# Nanobody replacements against a Thermoprotei DUF2258 protein

The binder, a nanobody, covers a patch of the DUF2258 domain-containing protein from Thermoprotei where a helix runs beside a strand. Charged side chains surround a few hydrophobic ones there, and the strand offers backbone groups for hydrogen bonding. All structures and outcomes here come from computation, with no affinity measured.

Target sequence: MSAEEINRDMERAQEYEVTTSRVSPLGENRFELSTGIIIAARFADKLRRVALVSLSRIVDREIIIRDISELNKELFNKLTEMKIGKLDLVKIVVEARYNREEKKLHFENVKITRYYTEEQCRAMNSTLSEENEKLRKELEKIKATLEQLTKSI

Starting nanobody: QVQLVESGGGLVQPGGSLRLSCAASGFTLSSYNMGWFRQDPGKEREFVAALRSSGGKPAYADSVKGRFTISRDNAKNTLYLQMNNPKPEDTAVYYCARVFFFNGRPRRSSFKYWGQGTQVTVSS

The two are predicted to dock like this:
């Protein structure tokens, strides 16, 4: 399965999270936006699309496009600083607040998680590769035990 | 149109105190995450303290934690840095800026100017 196919499957699983919004107890409109796990090169388009789907009922589309575009510039700079390549896997979660008087989206927190494939982990660190192999062997013992239990029925 | 003007620097003795101010104009300061940074000549600017727009728990560099306090006055549209028990290592030009929080760490926004800064000198 290609990285793009894995990314699409994970994006579908995560899209429900991005449609949720949170209204603060003080009447402020607060939202959590998530890209799900994606190829880093697609972060800007995905985040814009997620924001449009999630926020258009409350926030004018032109405001969403404008303010997400500013966030995407900051995100691009941050991903570059983190040395995240365009084919790397990331998940980006943004806490947003809409101010009706200002007609402005403000972004309070951004969480960026980088994900590595098993192959990448082995290639990047021999210590981690040794630990991954140890865990894989243990998992295989567990799977074999479960298969034996299933067959004994 | 957006301006940040730092002031309140000067000479201070170790163990004393000093309060820096950052007057903002052209935007509502309380709507943005804001922070203080400092720079020695010939070095890159380093993070000192940051405050979220929501006003939650501030973030501090380990070197200043427990000694410096970041705050703001919404009516004056001004950010503050209270410097208690300063050390000679705190000698620098201090700047304020808008920030984004990435993974709990503040990063200066690529949008905008640094002001002139305000010099703090801690004598030995």
């Amino acid at each position: 399965m290609s990285a793009e196919e894995i990314n699409r499957d994970m994006e579908r699983a995560q899209e429900y999270e991005v449609t949720t919004s949170r209204v603060s107890p003080l009447g402020e409109n607060r939202f959590e936006l998530s890209t799900g796990i994606i190829i880093a090169a697609r972060f800007a388009d995905k985040l814009r699309r997620v924001a449009l789907v999630s926020l258009s009922r409350i926030v004018d589309r032109e405001i969403i496009i404008r303010d997400i575009s500013e966030l995407n510039k900051e995100l691009f700079n941050k991903l570059t600083e983190m040395k995240i390549g365009k084919l790397d896997l990331v998940k980006i979660v943004v806490e947003a607040r809409y101010n009706r008087e200002e007609k402005k989206l403000h972004f309070e927190n951004v969480k960026i998680t980088r994900y590595y494939t098993e192959e990448q982990c082995r290639a990047m660190n021999s210590t981690l590769s040794e630990e991954n192999e140890k865990l894989r062997k243990e998992l295989e013992k567990i799977k074999a035990t479960l298969e034996q239990l299933t067959k004994s029925i | 149109q957006v301006q940040l003007v730092e002031s309140g620097g000067g000479l201070v003795q170790p163990g004393g105190s000093l309060r820096l101010s950052c007057a903002a104009s052209g935007f509502t300061l309380s709507s943005y995450n804001m922070g203080w940074f400092r720079q020695d000549p010939g070095k890159e600017r380093e993070f000192v303290a940051a405050l979220r727009s929501s006003g939650g728990k501030p973030a501090y560099a380990d070197s200043v934690k427990g000694r410096f306090t970041i705050s703001r006055d919404n009516a004056k549209n001004t950010l503050y840095l209270q410097m208690n028990n300063p050390k000679p290592e705190d000698t620098a030009v201090y700047y304020c800026a808008r920030v984004f929080f990435f993974n709990g760490r503040p990063r200066r926004s690529s949008f905008k100017y640094w002001g002139q800064g305000t010099q703090v000198t801690v004598s030995s």

Numbering is sequential along each chain, rather than by an antibody scheme. Each trial modifies the incumbent, the best design so far, and is compared with it.

## Trial 1: S53->R, F100->E, S110->N

What S53->R, F100->E and S110->N produce is much weaker predicted binding. In the incumbent, S53 (CDR2) hydrogen-bonds to target E108, while in CDR3, F100 rests against target L71, E74 and F107, and S110 bonds to target E74. The variant cannot be placed reliably. Glutamate in a partly greasy site beside an acid is one plausible cause.

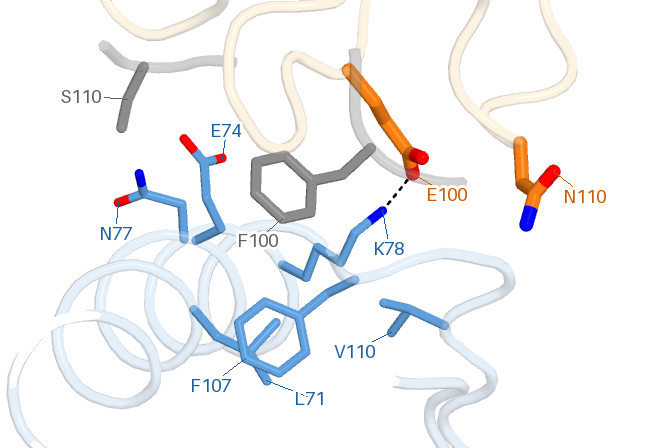
F100->E and S110->N near target L71, E74 and F107, with old side chains gray, new ones orange and target residues blue. Here and below, any dashes link polar atoms that lie close in one sampled model; the text follows the consensus of the predictions, so the two can differ.

## Trial 2: R52->Y, S54->T, R107->S

With R52->Y, S54->T and R107->S, predicted binding comes out weaker than the incumbent's. In CDR2, Y52 loses arginine's hydrogen bond to target N109, and position 54 stays peripheral. In CDR3, S107 gives up salt bridges to target E74 and E81. Either loss could matter.

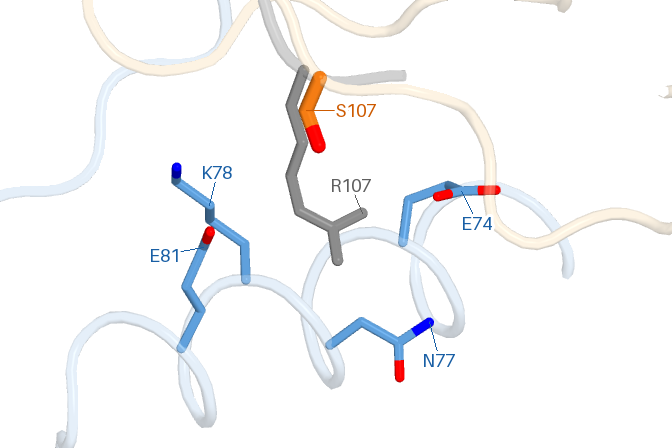
R107->S beside target E74, K78 and E81.

## Trial 3: S31->K, S109->R

Computationally, the binder carrying S31->K and S109->R binds far less favorably than the incumbent. S31 (CDR1) hydrogen-bonds to target E102 and H106, and S109 (CDR3) to target E74. Although the new positive charges might seem to suit those acids, no dependable pose emerges. The long side chains may not fit where serine does.

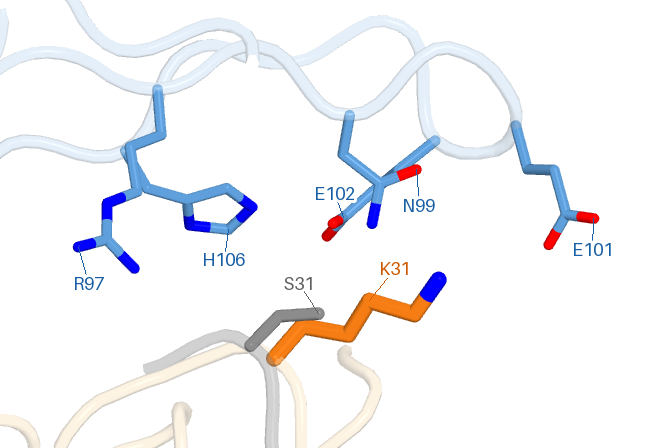
S31->K near target R97, E102 and H106.

## Trial 4: F101->W, R107->S, S110->W

The predicted binding verdict for F101->W, R107->S and S110->W: improved. In CDR3, W101 keeps the backbone pairing with target V110 and adds contact with target N109. W110 trades serine's side-chain bond to target E74 for contact with target N77, keeping its backbone bond to E74. The larger rings probably cover more surface, and the design advances despite losing R107's salt bridges. All three replacements carry forward.

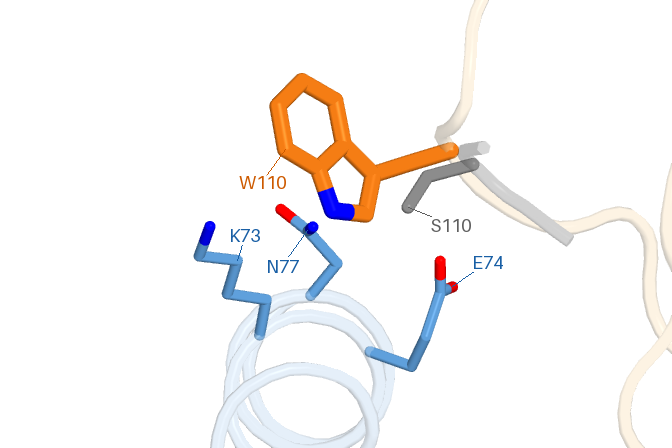
S110->W beside target K73, E74 and N77.

## Trial 5: S31->E, R98->K, F102->S

S31->E, R98->K and F102->S produce weaker predicted binding. E31 gains a salt bridge to target R97 but sits near the like charge of target E102. In CDR3, K98 loses arginine's salt bridge to target E70. F102 lies among target E74, L75, K78, V110 and I112, whereas serine reaches only V110, probably leaving the space between helix and strand underfilled.

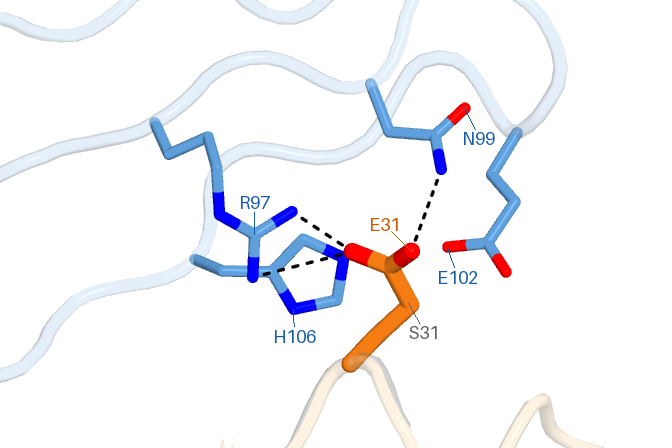
S31->E near target R97, N99 and E102, with the old binder laid onto the new pose.

## Trial 6: S54->N, F100->R

With S54->N and F100->R, modelled binding comes out far weaker than the incumbent's. N54 loses serine's faint touch on the target. R100 retains contact with target L71 and E74, adding a salt bridge to E74 and a bond to the target F107 backbone. These gains do not explain the drop, though partly burying a charge may be costly.

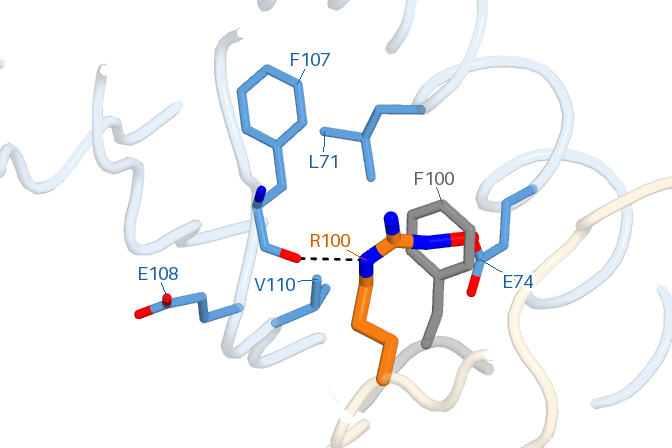
F100->R among target L71, E74, F107 and V110.

## Trial 7: N33->S, F100->L, F102->Y

Computationally, the binder carrying N33->S, F100->L and F102->Y binds more favorably than the incumbent. S33 (CDR1) gives up a bond to the target F107 backbone. L100 shifts from the target helix to strand residues E108 and V110. Y102 leaves target E74 and L75 but stays against K78, V110 and I112, where a ring with a polar tip may suit the mixed surface. Binder F111 gains a backbone bond to target E74. All three replacements are kept, their separate effects unknown.

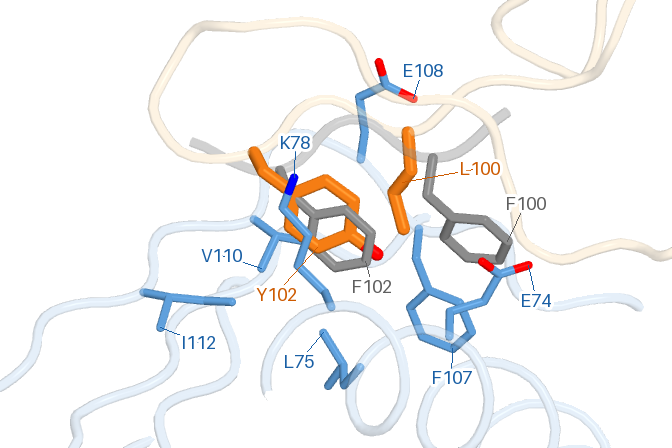
F102->Y and F100->L near target K78, E108, V110 and I112.

## Trial 8: Y102->D, N103->K

The predicted binding verdict for Y102->D and N103->K: greatly worsened. The variant has no trustworthy placement. Aspartate removes the ring covering target V110 and I112. Lysine displaces CDR3's N103, which pairs with the target V110 backbone and hydrogen-bonds to that of I112, a job that probably suits a short amide.

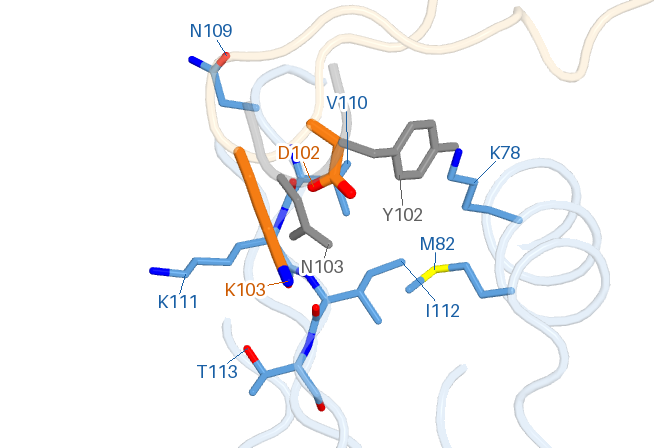
Y102->D and N103->K near target K78, V110 and I112, with the variant laid onto the earlier pose.

## Trial 9: W101->L, Y102->F

What W101->L and Y102->F produce is much weaker computed binding. L101 pairs with the backbone of target E108 as well as V110, and F102 exchanges target I112 for E74 and L75. Elsewhere, binder S31 loses its bond to target E102, and binder W110 its bond to target E74. Extra strand pairing appears insufficient to compensate.

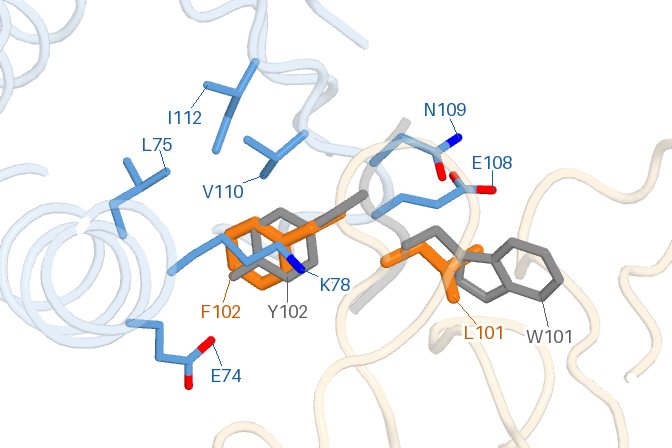
Y102->F and W101->L near target L75, E108 and V110.

## Trial 10: S33->R, N103->R

With S33->R and N103->R, predicted binding comes out far below the incumbent's. S33 has no lasting contact to lose, but N103 bonds to the backbone of target V110 and I112. The variant's pose is uncertain, and either arginine could crowd the strand.

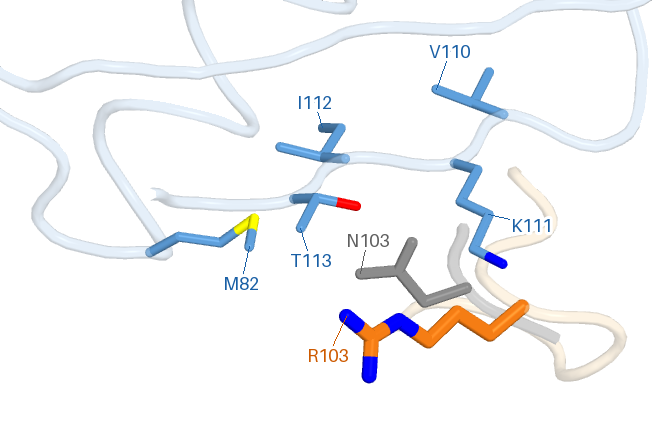
N103->R near target V110, K111 and I112, with the variant laid onto the earlier pose.

## Trial 11: S53->D, L100->I

Computationally, the binder carrying S53->D and L100->I binds more favorably than the incumbent. Where serine only grazes the target, D53 forms a salt bridge with target R97, which may outweigh its closeness to acidic E108. I100 turns from the strand toward target E74, while binder W101 gains contact and a backbone bond with target E108. Both replacements carry forward.

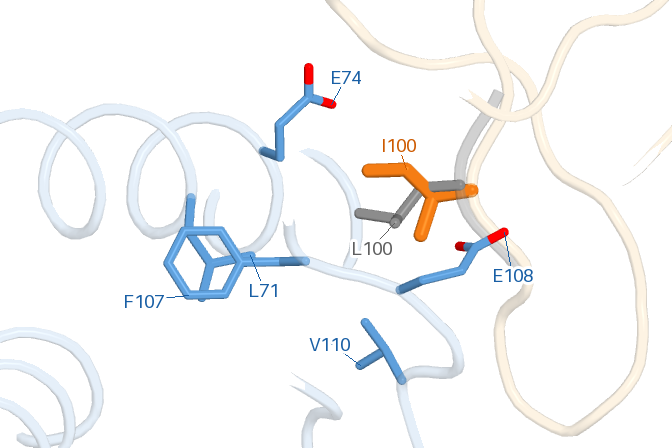
L100->I among target E74, E108 and V110.

## Trial 12: T28->L, Y32->F, I100->V

The predicted binding verdict for T28->L, Y32->F and I100->V: greatly worsened. In CDR1, L28 loses a faint touch on target E102, and F32 contacts target R97 as well as H106. V100 leaves target E74 and only skims the strand, perhaps being too short. The pose shifts, and binder S31 loses its bonds to target E102 and H106.

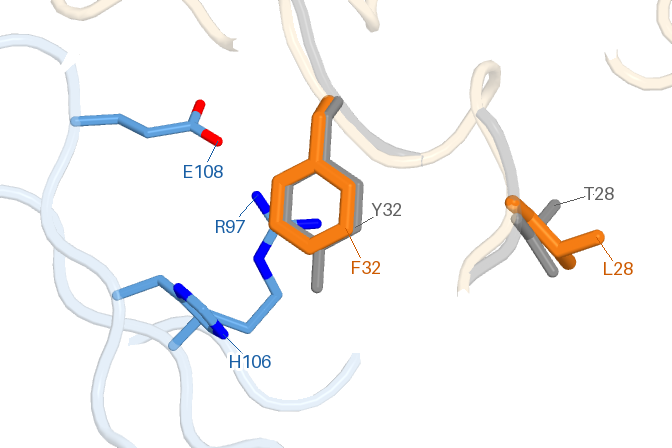
Y32->F and T28->L with target R97, H106 and E108, the old binder laid onto the new pose.

## Trial 13: W101->F, Y102->F

W101->F and Y102->F produce much weaker predicted binding. F101 still pairs with target V110 but loses tryptophan's contact and backbone bond with target E108. F102 touches the same residues as tyrosine. The visible loss is at 101, although the missing hydroxyl may also count.

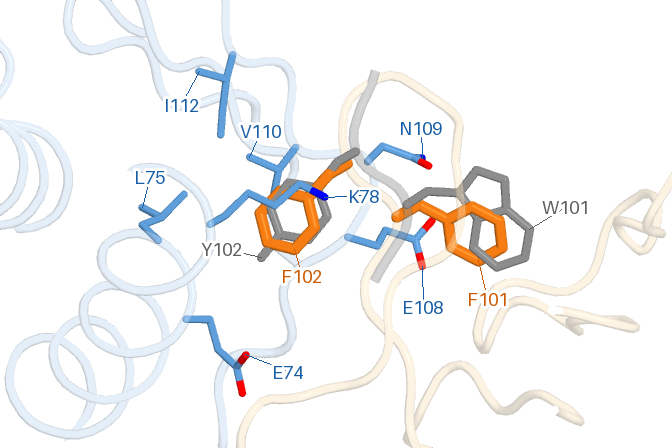
Y102->F and W101->F near target K78, E108, V110 and I112.

## Trial 14: R52->Q, N103->M, W110->R

With R52->Q, N103->M and W110->R, modelled binding comes out far weaker than the incumbent's. The replacements remove the side chains that bond to target N109, bond to the target I112 backbone and lean on target N77, respectively. No credible pose is available to tell these losses apart.

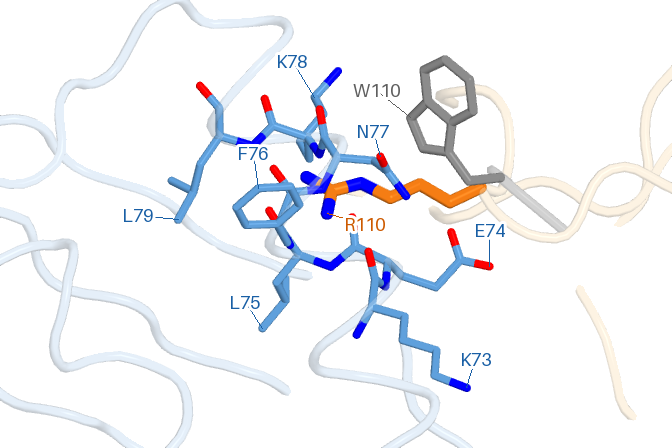
W110->R near target E74 and N77, with the variant laid onto the earlier pose.

## Trial 15: W101->L, S107->T

Computationally, the binder carrying W101->L and S107->T binds far less favorably than the incumbent. W101 lies against target E108 and S107 hydrogen-bonds to target K78, but the variant cannot be positioned with confidence. Since threonine keeps a hydroxyl, losing the large ring seems the likelier cause.

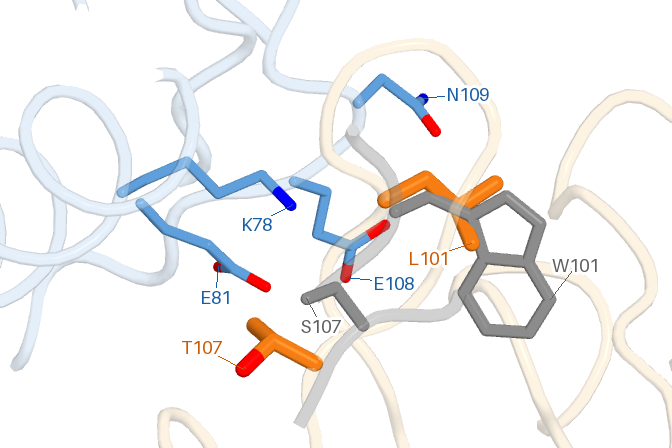
W101->L and S107->T near target K78, E81, E108 and N109.

## Trial 16: S33->R, W110->Y, F111->Y

The predicted binding verdict for S33->R, W110->Y and F111->Y: greatly worsened. R33 turns serine's hydrogen bond with target E108 into a salt bridge, and Y110 and Y111 add bonds to target E81 and E70, respectively. However, binder R52 loses target N109 and binder W101 loses target E108, suggesting that R33 displaces useful neighbors.

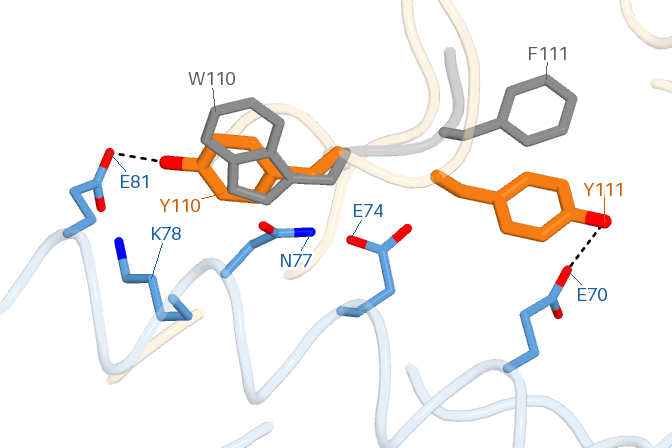
W110->Y and F111->Y beside target E70, E74, N77 and E81.

## The final design

The best design comes from trial 11 and carries N33->S, S53->D, F100->I, F101->W, F102->Y, R107->S and S110->W. It is predicted to bind far better than the starting nanobody, with a confidently modelled interface.

Final nanobody: QVQLVESGGGLVQPGGSLRLSCAASGFTLSSYSMGWFRQDPGKEREFVAALRDSGGKPAYADSVKGRFTISRDNAKNTLYLQMNNPKPEDTAVYYCARVIWYNGRPSRSWFKYWGQGTQVTVSS

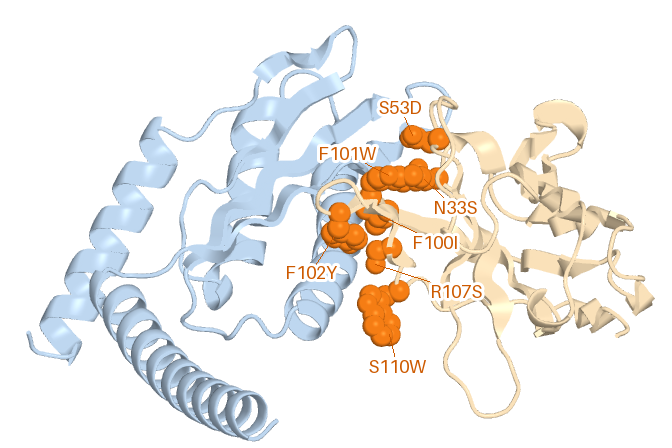
The final complex, with the target pale blue, the binder pale orange and side chains that differ from the start as orange spheres.

## What this target wants

The predictions favor a CDR3 that pairs with the target strand at V110 while also holding the helix at E74. Binder 100 suits a hydrophobic side chain such as isoleucine or leucine, 101 tryptophan, 102 a ring (preferably tyrosine) over target K78, V110 and I112, and 103 asparagine. Along the helix, they favor serine at binder 107 and 109 and tryptophan at 110, against target N77. Outside CDR3, they favor small polar residues at binder 31 and 33, arginine at 52 facing target N109, and aspartate at 53 facing target R97.

Designs fare worse when they put charge or valine at binder 100, shrink W101, remove the ring at 102, or place long side chains at 31, 33 or 103. Because replacements come in groups, each preference is an inference. Added salt bridges alone are a poor guide, since several designs that gain them are predicted to bind more weakly.